Client: How does a nanobody grip a site where a proline-rich loop, short of backbone hydrogen-bond donors, lies beside a helix mixing greasy and polar side chains? The target is a DUF3895 domain-containing protein from Bacillaceae.

Target: MNQISFESLLFEDNKTVEPPPPLSSPLENFILTLISKGQISARDICEQLIEQNKISTERYSTDKPKDFHKVCKILDGFVVQGKLSLSEDKEKTDRIYKVE

Starting nanobody: QVQLQESGGGLVQAGGSLRLSCAASGIILRFNVVAWYRQTPGKQRERIAIIETNGSTNYVDSVKGRFTISRDDAKNTMYLQMNSLIPEDTAVYYCNLIEYGFDGIEHFWGRGTQVTVSS

Modelled complex:
């Protein structure tokens, strides 16, 4: 019969600091990662997400991704959280953000 | 293009202090979880200090009260202040950035900096 002592369990917990759980959904985390690497354009973020098959590949006849509004909603959530600000609104073509 | 560069290691007498720095490029530290690890020959790397995106810090018991992790967001640089050093702190110290993705986590590492504590 194999038993693990209470002292062994306690010392194991004290020897390392475990990574915290993710604060956001996988899509939100990936978008924040892109921003942390220098992406500031909602359109460019959409293109990278499409390349990775993380959002719909469907587009309007103008070639604009149909999920553009979904990505912008996430980015605006980061603005509410104080992580970003909206730097430029190019209306229907793009939105440009700034890291706060 | 993510790069992490440690500095500030060296030889120090027991009871002394050192401050390690980790400068990052190609990624914003404050949007990521960052940590200090250390490794002695023949052992696995041990995470000794971590700072979360919300600024919360955590330490293993062996360094708690002696070591302080901090982050300067303007310089995109993480620090480890090490006080009351003992010979058992001798190790290679690594800067680590933890990136959360769709399928798990990814670690980015610096090259490491040697800390040697003589008695």
């Amino acid at each position: 019969m194999n038993q693990i002592s209470f002292e062994s369990l306690l010392f194991e917990d004290n020897k390392t600091v475990e990574p915290p759980p993710p604060l956001s959904s996988p899509l939100e985390n990936f978008i924040l990662t892109l921003i942390s690497k220098g992406q500031i354009s909602a359109r460019d973020i959409c293109e990278q997400l499409i390349e990775q098959n993380k959002i719909s590949t469907e587009r309007y006849s103008t070639d604009k991704p149909k999920d553009f509004h979904k990505v912008c909603k996430i980015l605006d959530g980061f603005v509410v959280q104080g992580k970003l600000s909206l730097s430029e609104d190019k209306e229907k073509t793009d939105r440009i953000y700034k890291v706060e | 293009q993510v790069q992490l560069q440690e500095s500030g290691g060296g030889l120090v007498q027991a009871g002394g202090s050192l401050r390690l720095s980790c400068a990052a490029s190609g990624i914003i530290l404050r949007f990521n979880v960052v940590a200090w690890y250390r490794q002695t020959p023949g052992k696995q790397r041990e995470r000794i200090a971590i700072i979360e995106t919300n600024g919360s810090t955590n330490y293993v018991d062996s360094v708690k009260g002696r070591f302080t992790i901090s982050r300067d967001d303007a310089k995109n640089t993480m620090y480890l202040q090490m006080n009351s050093l003992i010979p058992e702190d001798t190790a290679v110290y690594y800067c680590n950035l933890i990136e959360y993705g769709f399928d798990g986590i990814e670690h980015f590492w610096g090259r490491g900096t040697q800390v040697t504590v003589s008695s």

Consultant: Every structure and binding outcome here is computed, not measured. Numbering is sequential along each chain, with no antibody scheme. Mutations are always the nanobody's, and each trial builds on the working design, the best so far.

Client: The first trial pairs N58D with Y100F. N58 has no stable contact; Y100, in CDR3, hydrogen-bonds to the backbone of target P20 and rests on target P22. Is this a downgrade?

Consultant: Yes, a predicted downgrade, with no reliable pose. It removes a hydroxyl and adds a charge, but their effects cannot be separated.

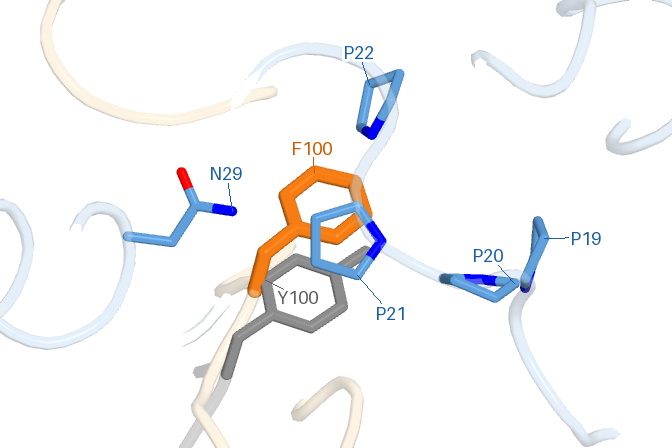
Y100F beside target P19–P22 and N29, with the old side chain gray, the new orange and target residues blue. Throughout, dashed lines are the polar contacts of just the one model drawn; a bond that most other predictions lack is treated as absent in the text.

Client: In CDR1, I27 leans on target K37 and N32 hydrogen-bonds to target S36. Is I27P with N32D expected to bind less well?

Consultant: Yes, weaker binding is predicted, and the placement is uncertain. Proline may constrain the loop, while aspartate cannot donate a hydrogen bond as asparagine can.

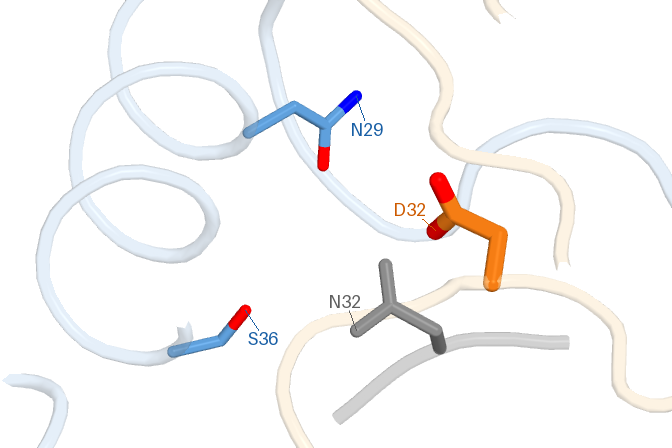
N32D near target N29 and S36, overlaid on the earlier pose.

Client: Categorise F31V with Y100M. CDR1's F31 nestles against target L32, S36, K83 and V99; Y100 meets the target's prolines.

Consultant: Affinity-reducing, by prediction, with no convincing complex. Losing two aromatic rings probably leaves both patches less well covered.

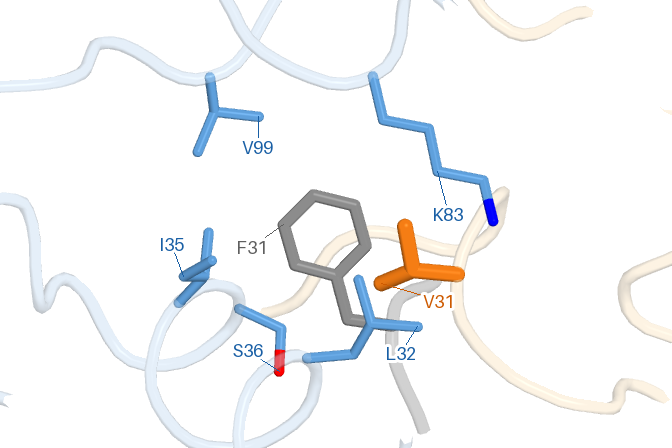
F31V among target L32, I35, S36, K83 and V99.

Client: Take Y100F, at those prolines, with F102P. CDR3's F102 covers target P26, L27, F30 and K54. Is this predicted to bind less or more avidly?

Consultant: Less avidly, in the model, and no clear pose emerges. Proline could both bend CDR3 and uncover that largely hydrophobic patch.

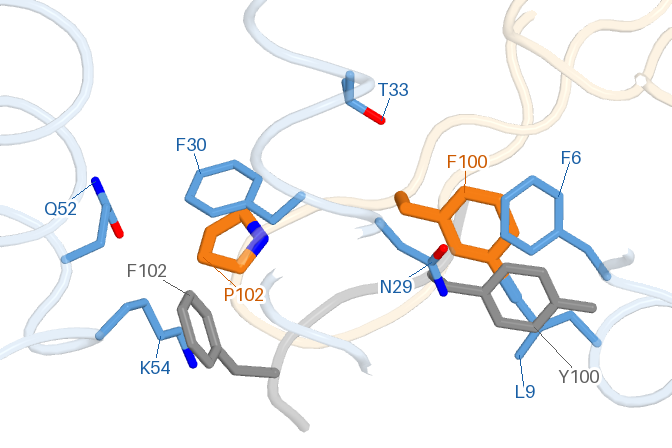
Y100F and F102P with target residues including N29, F30, T33 and K54.

Client: CDR1's R30 hydrogen-bonds to the backbone of target E100. Would R30H, with F102S at the hydrophobic patch, disrupt binding?

Consultant: Yes, predicted binding is disrupted, and the pose is unresolved. Histidine may lack arginine's reach, and serine offers little nonpolar surface.

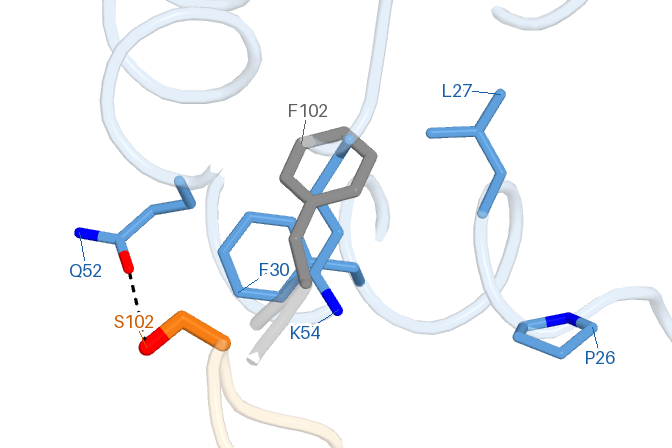
F102S near target P26, L27, F30 and K54.

Client: Should N32Y with Y100F be avoided? The old residues hydrogen-bond to target S36 and P20, respectively.

Consultant: Yes, predicted binding drops, without a dependable pose. Tyrosine may be too bulky beside the helix, though neither mutation is isolated.

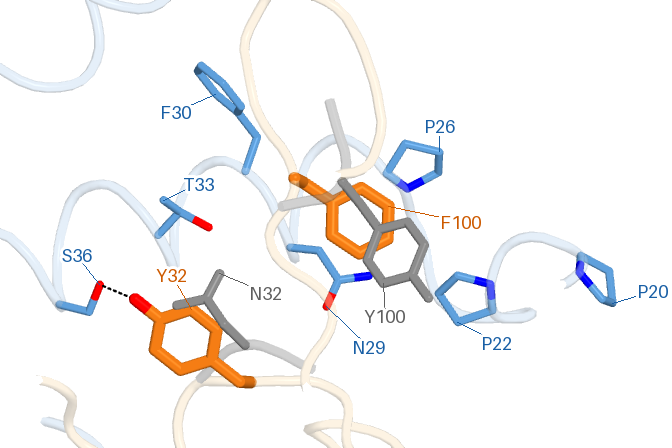
Y100F and N32Y with target residues including P20, P22, T33 and S36.

Client: Is V33L with F102D a downgrade? CDR1's V33 has no persistent contact, while F102 covers the patch around target F30.

Consultant: Yes, a computed downgrade, with no trustworthy arrangement. Burying a carboxylate against hydrophobic side chains is probably costly.

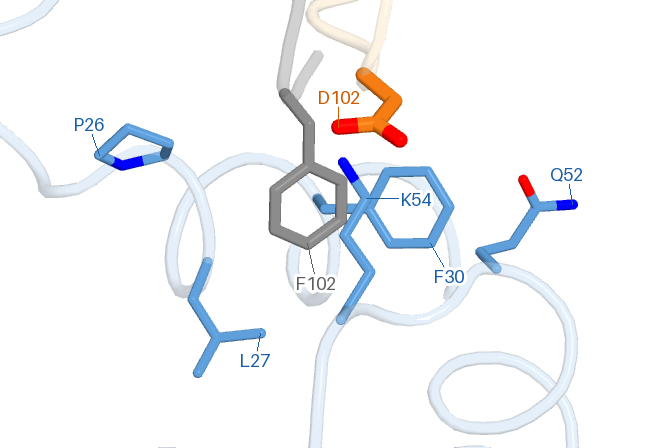
F102D near target P26, L27, F30 and K54.

Client: In CDR2, E52 lies against target P20 and Y59 makes no lasting contact. Is E52V with Y59V expected to bind less well?

Consultant: No, better binding is predicted, and this becomes the working design. The nanobody shifts: V52 meets target F6, and V59 grazes target F11. Its F31, I50 and T53 gain contacts with target I35, P19 and P22, respectively. Valine plausibly suits these nonpolar surroundings better than glutamate, but the pair shares the credit.

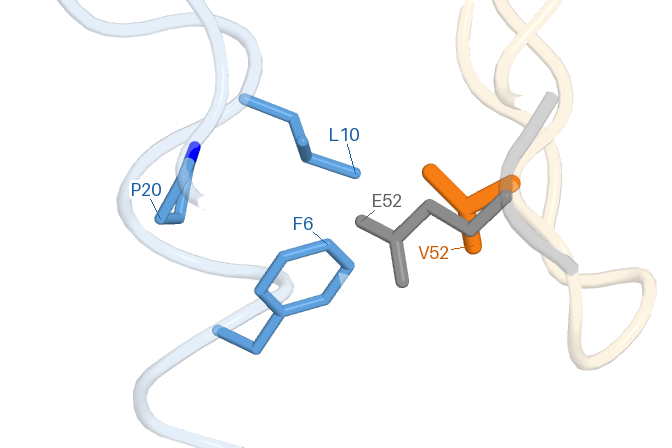
E52V near target F6, L10 and P20.

Client: Categorise E99K with Y100L. CDR3's E99 touches target T33 and forms a salt bridge with target K37. Y100 now lines target P20–P22, hydrogen-bonding to the backbone of target P19 and P20 and, through its own backbone, to target T33.

Consultant: Strongly affinity-reducing in the prediction, with no credible pose. Lysine may repel target K37, and leucine lacks a flat face for the prolines.

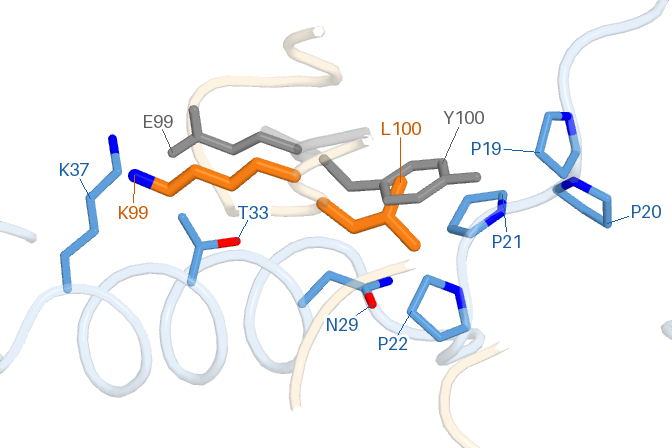
Y100L and E99K near target P19–P22, T33 and K37, overlaid on the earlier pose.

Client: I27 touches target S36 and K37. I28 contacts target S36 and V99, with a backbone-to-backbone hydrogen bond to the former. Is I27L with I28L predicted to bind less or more avidly?

Consultant: Less avidly, as modelled. The pose moves and L27 retains only target K37, while L28 keeps its predecessor's contacts. Isoleucine's branching may fit better, though such a small contact change explains little.

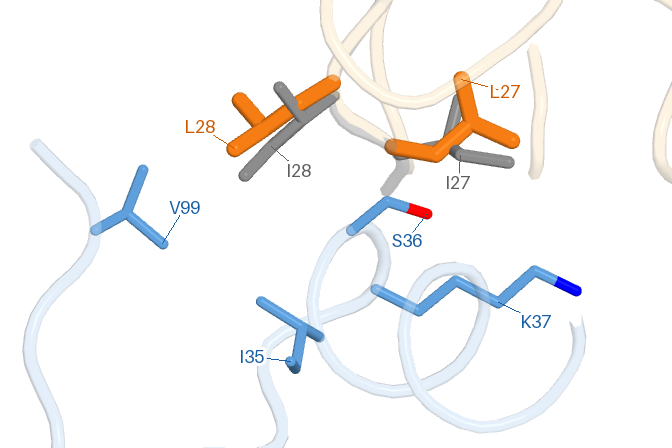
I28L and I27L near target I35, S36, K37 and V99.

Client: Would S56Y with F102Q disrupt binding? CDR2's S56 has no regular partner; F102's patch now includes target L49.

Consultant: Yes, predicted binding suffers badly, and the placement is unreliable. Glutamine's polar amide probably suits that greasy patch poorly.

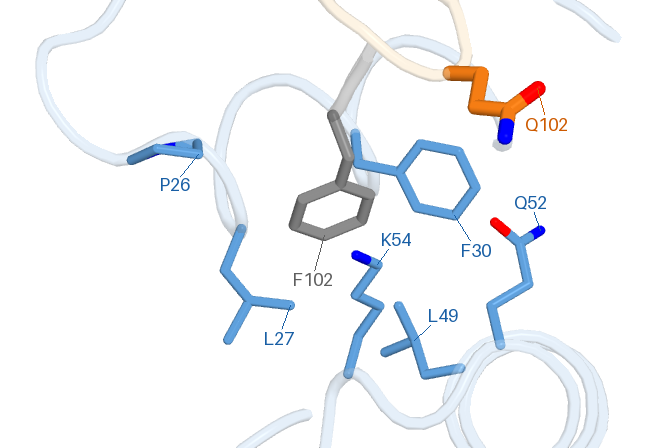
F102Q near target P26, L27, F30, L49 and K54, overlaid on the earlier pose.

Client: Should N32H with N58D be avoided? N32 hydrogen-bonds to target S36, and CDR2's N58 now rests on target F11.

Consultant: No, it boosts predicted binding, and both mutations join the working design. H32 keeps the hydrogen bond and presses against target T33 and S36, while D58 only brushes target F11. As the pose adjusts, I28 gains another backbone hydrogen bond to target S36 and Y100 reaches target N29. The F31 contact with target I35, the T53 contact with target P22 and Y100's bond to target P19 disappear. Histidine may offer both packing and hydrogen bonding with less bulk than tyrosine, though its contribution is not isolated.

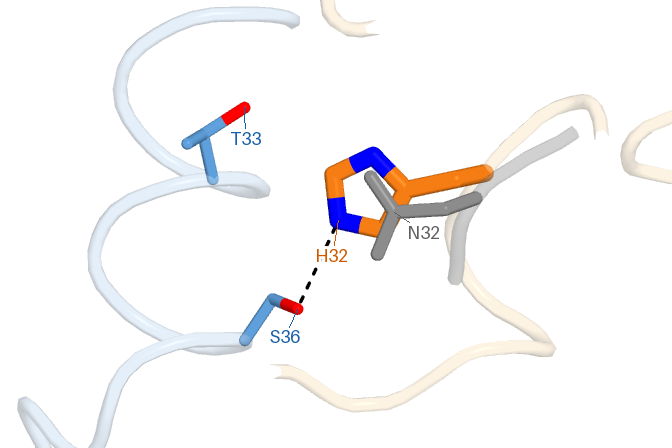
N32H beside target T33 and S36.

Client: Is F31G with I98M a downgrade? F31 sits among target L32, S36, K83 and V99, and CDR3's I98 touches target P19.

Consultant: Yes, a large predicted downgrade, leaving no settled pose. Glycine probably vacates the space the ring fills and loosens CDR1.

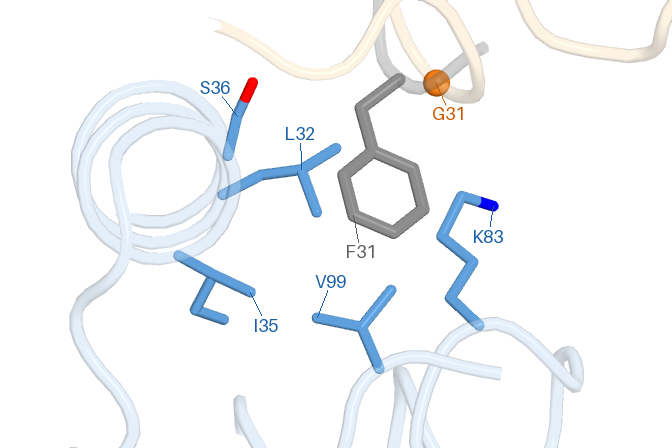
F31G among target L32, I35, S36, K83 and V99, overlaid on the earlier pose.

Client: E99 still touches target T33 and pairs with target K37. Y100 contacts target P20–P22 and N29, hydrogen-bonding to the P20 backbone. Is E99L with Y100F expected to bind less well?

Consultant: No, better binding is predicted, so the working design takes both. In a shifted pose, L99 rests on target T33 and F100 spans target P19–P22 and N29. The salt bridge and hydrogen bond go; nonpolar packing plausibly compensates. Y100F also appears in three losing pairs, so its partner mutation or the background seems to matter.

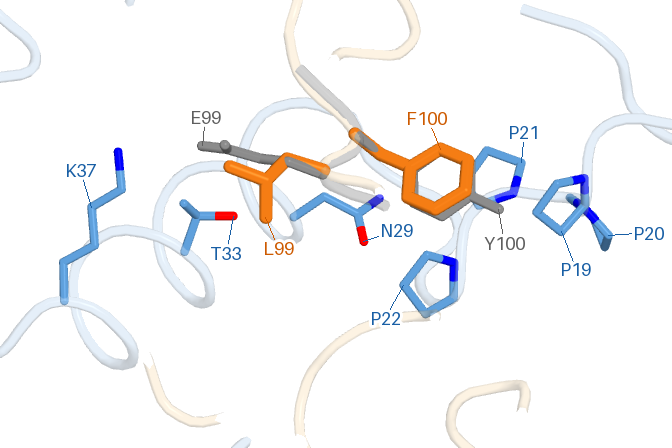
Y100F and E99L near target P19–P22, N29, T33 and K37.

Client: Categorise I27V with L99S. I27 contacts target S36 and K37, and L99 contacts target T33.

Consultant: Sharply affinity-reducing, as computed, with no well-defined complex. Both side chains shrink, probably thinning the packing along the helix.

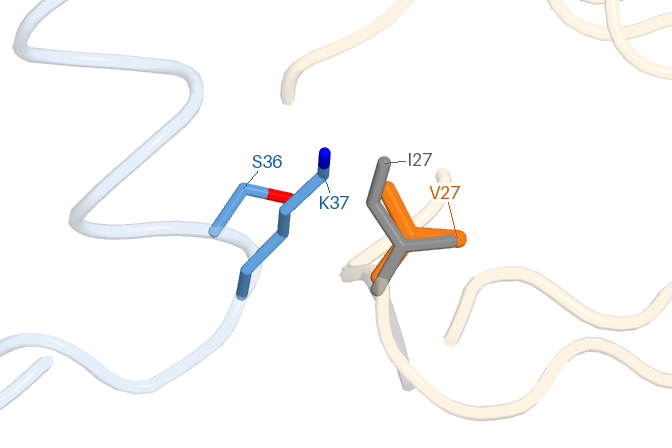
I27V near target S36 and K37, overlaid on the earlier pose.

Client: CDR2's I50 touches target P19, and F100 spans the proline run. Is I50W with F100L predicted to bind less or more avidly?

Consultant: Less avidly, the prediction says. The nanobody repositions: W50 hydrogen-bonds to target S8 and lies against it and target F11, while V33 and A35 also reach that N-terminal stretch. L100 touches only target L10 and N29, and H32 loses target T33. The new contacts apparently cannot replace a ring against the prolines.

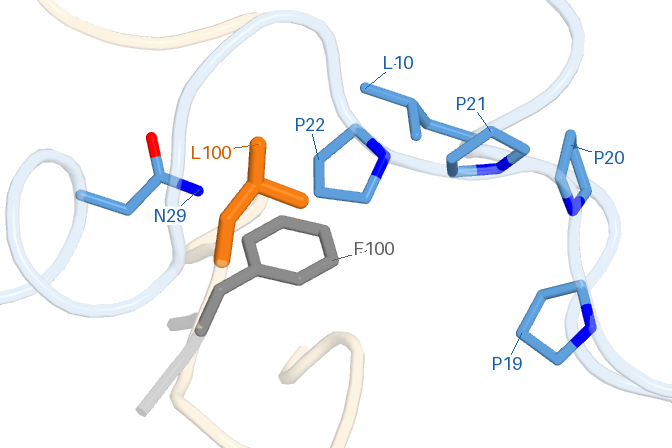
F100L near target L10, P19–P22 and N29.

Client: Would V33I with F102L disrupt binding? V33 now touches target P19, and F102 covers target P26, L27, F30 and K54.

Consultant: Yes, modelled binding weakens. L102 keeps those partners in an altered pose, and D103 gains a salt bridge to target K54. However, I33 only skims target P19, and I50 loses it. Either poorer proline packing or the missing ring could be responsible.

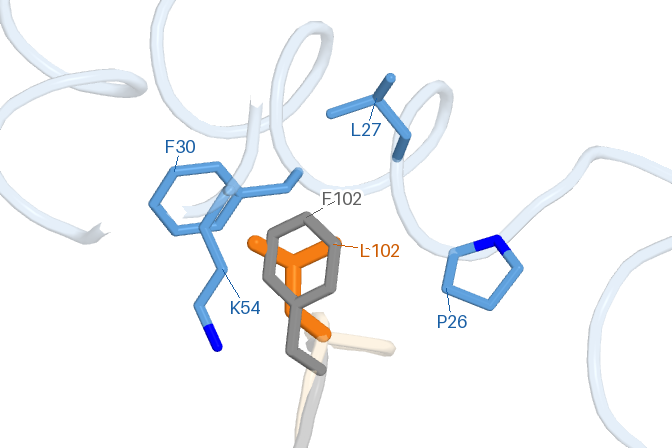
F102L near target P26, L27, F30 and K54.

Client: Should I98K with F102L be avoided? I98 rests on target P19, and F102 on its usual patch.

Consultant: Yes, predicted binding drops steeply. The pose changes, with K98 keeping target P19 and forming a salt bridge to target E18, while L102 loses target L27 and F30. The charge pair seemingly cannot offset the lost hydrophobic contact.

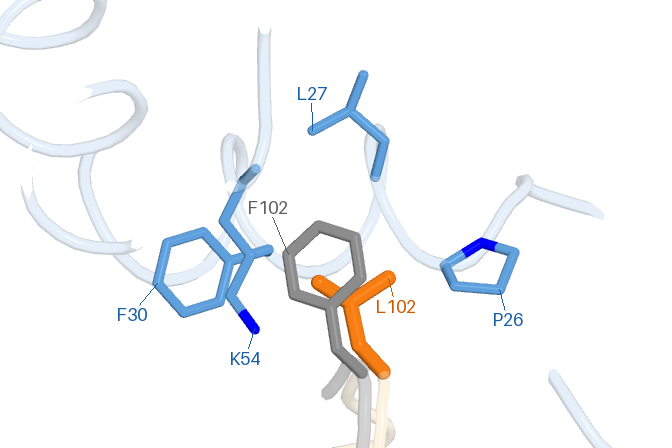
F102L beside target P26, L27, F30 and K54.

Client: Which design is best overall?

Consultant: The one carrying N32H, E52V, N58D, Y59V, E99L and Y100F. It is predicted to bind far better than the start, with moderate confidence in its interface.

Final nanobody: QVQLQESGGGLVQAGGSLRLSCAASGIILRFHVVAWYRQTPGKQRERIAIIVTNGSTDVVDSVKGRFTISRDDAKNTMYLQMNSLIPEDTAVYYCNLILFGFDGIEHFWGRGTQVTVSS

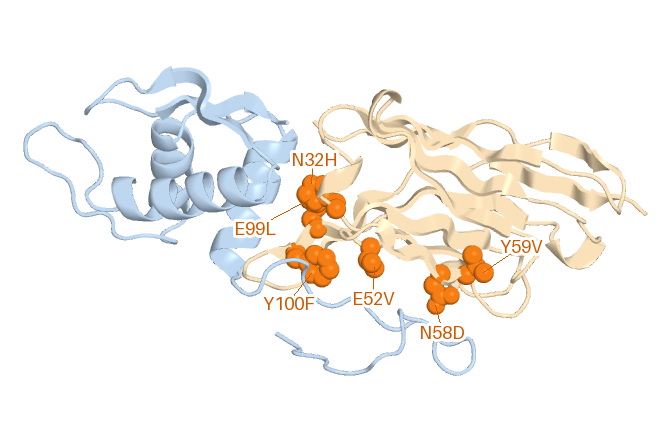
The final complex, with the target pale blue, the nanobody pale orange and side chains that differ from the start as orange spheres.

Client: What does this target want from a binder?

Consultant: The predictions favor three aromatic anchors: F31 against target L32 and V99, F100 along the target's prolines, and F102 on target P26, L27 and F30. Around them they favor nonpolar side chains: isoleucines at 27 and 28 by the helix, L99 on target T33, and V33, I50 and I98 around target P19. Target S36 takes hydrogen bonds from H32 and the I28 backbone, while R30 and R47 bond to the target's backbone and H107 to target E18. V52, D58 and V59 arrive in winning pairs but make no steady final contacts.

Since all mutations come in pairs, individual preferences remain inferences. Still, the predictions argue against replacing the anchors with small, polar or aliphatic residues, putting lysine at 98 or 99, or trading hydrophobic coverage for a salt bridge.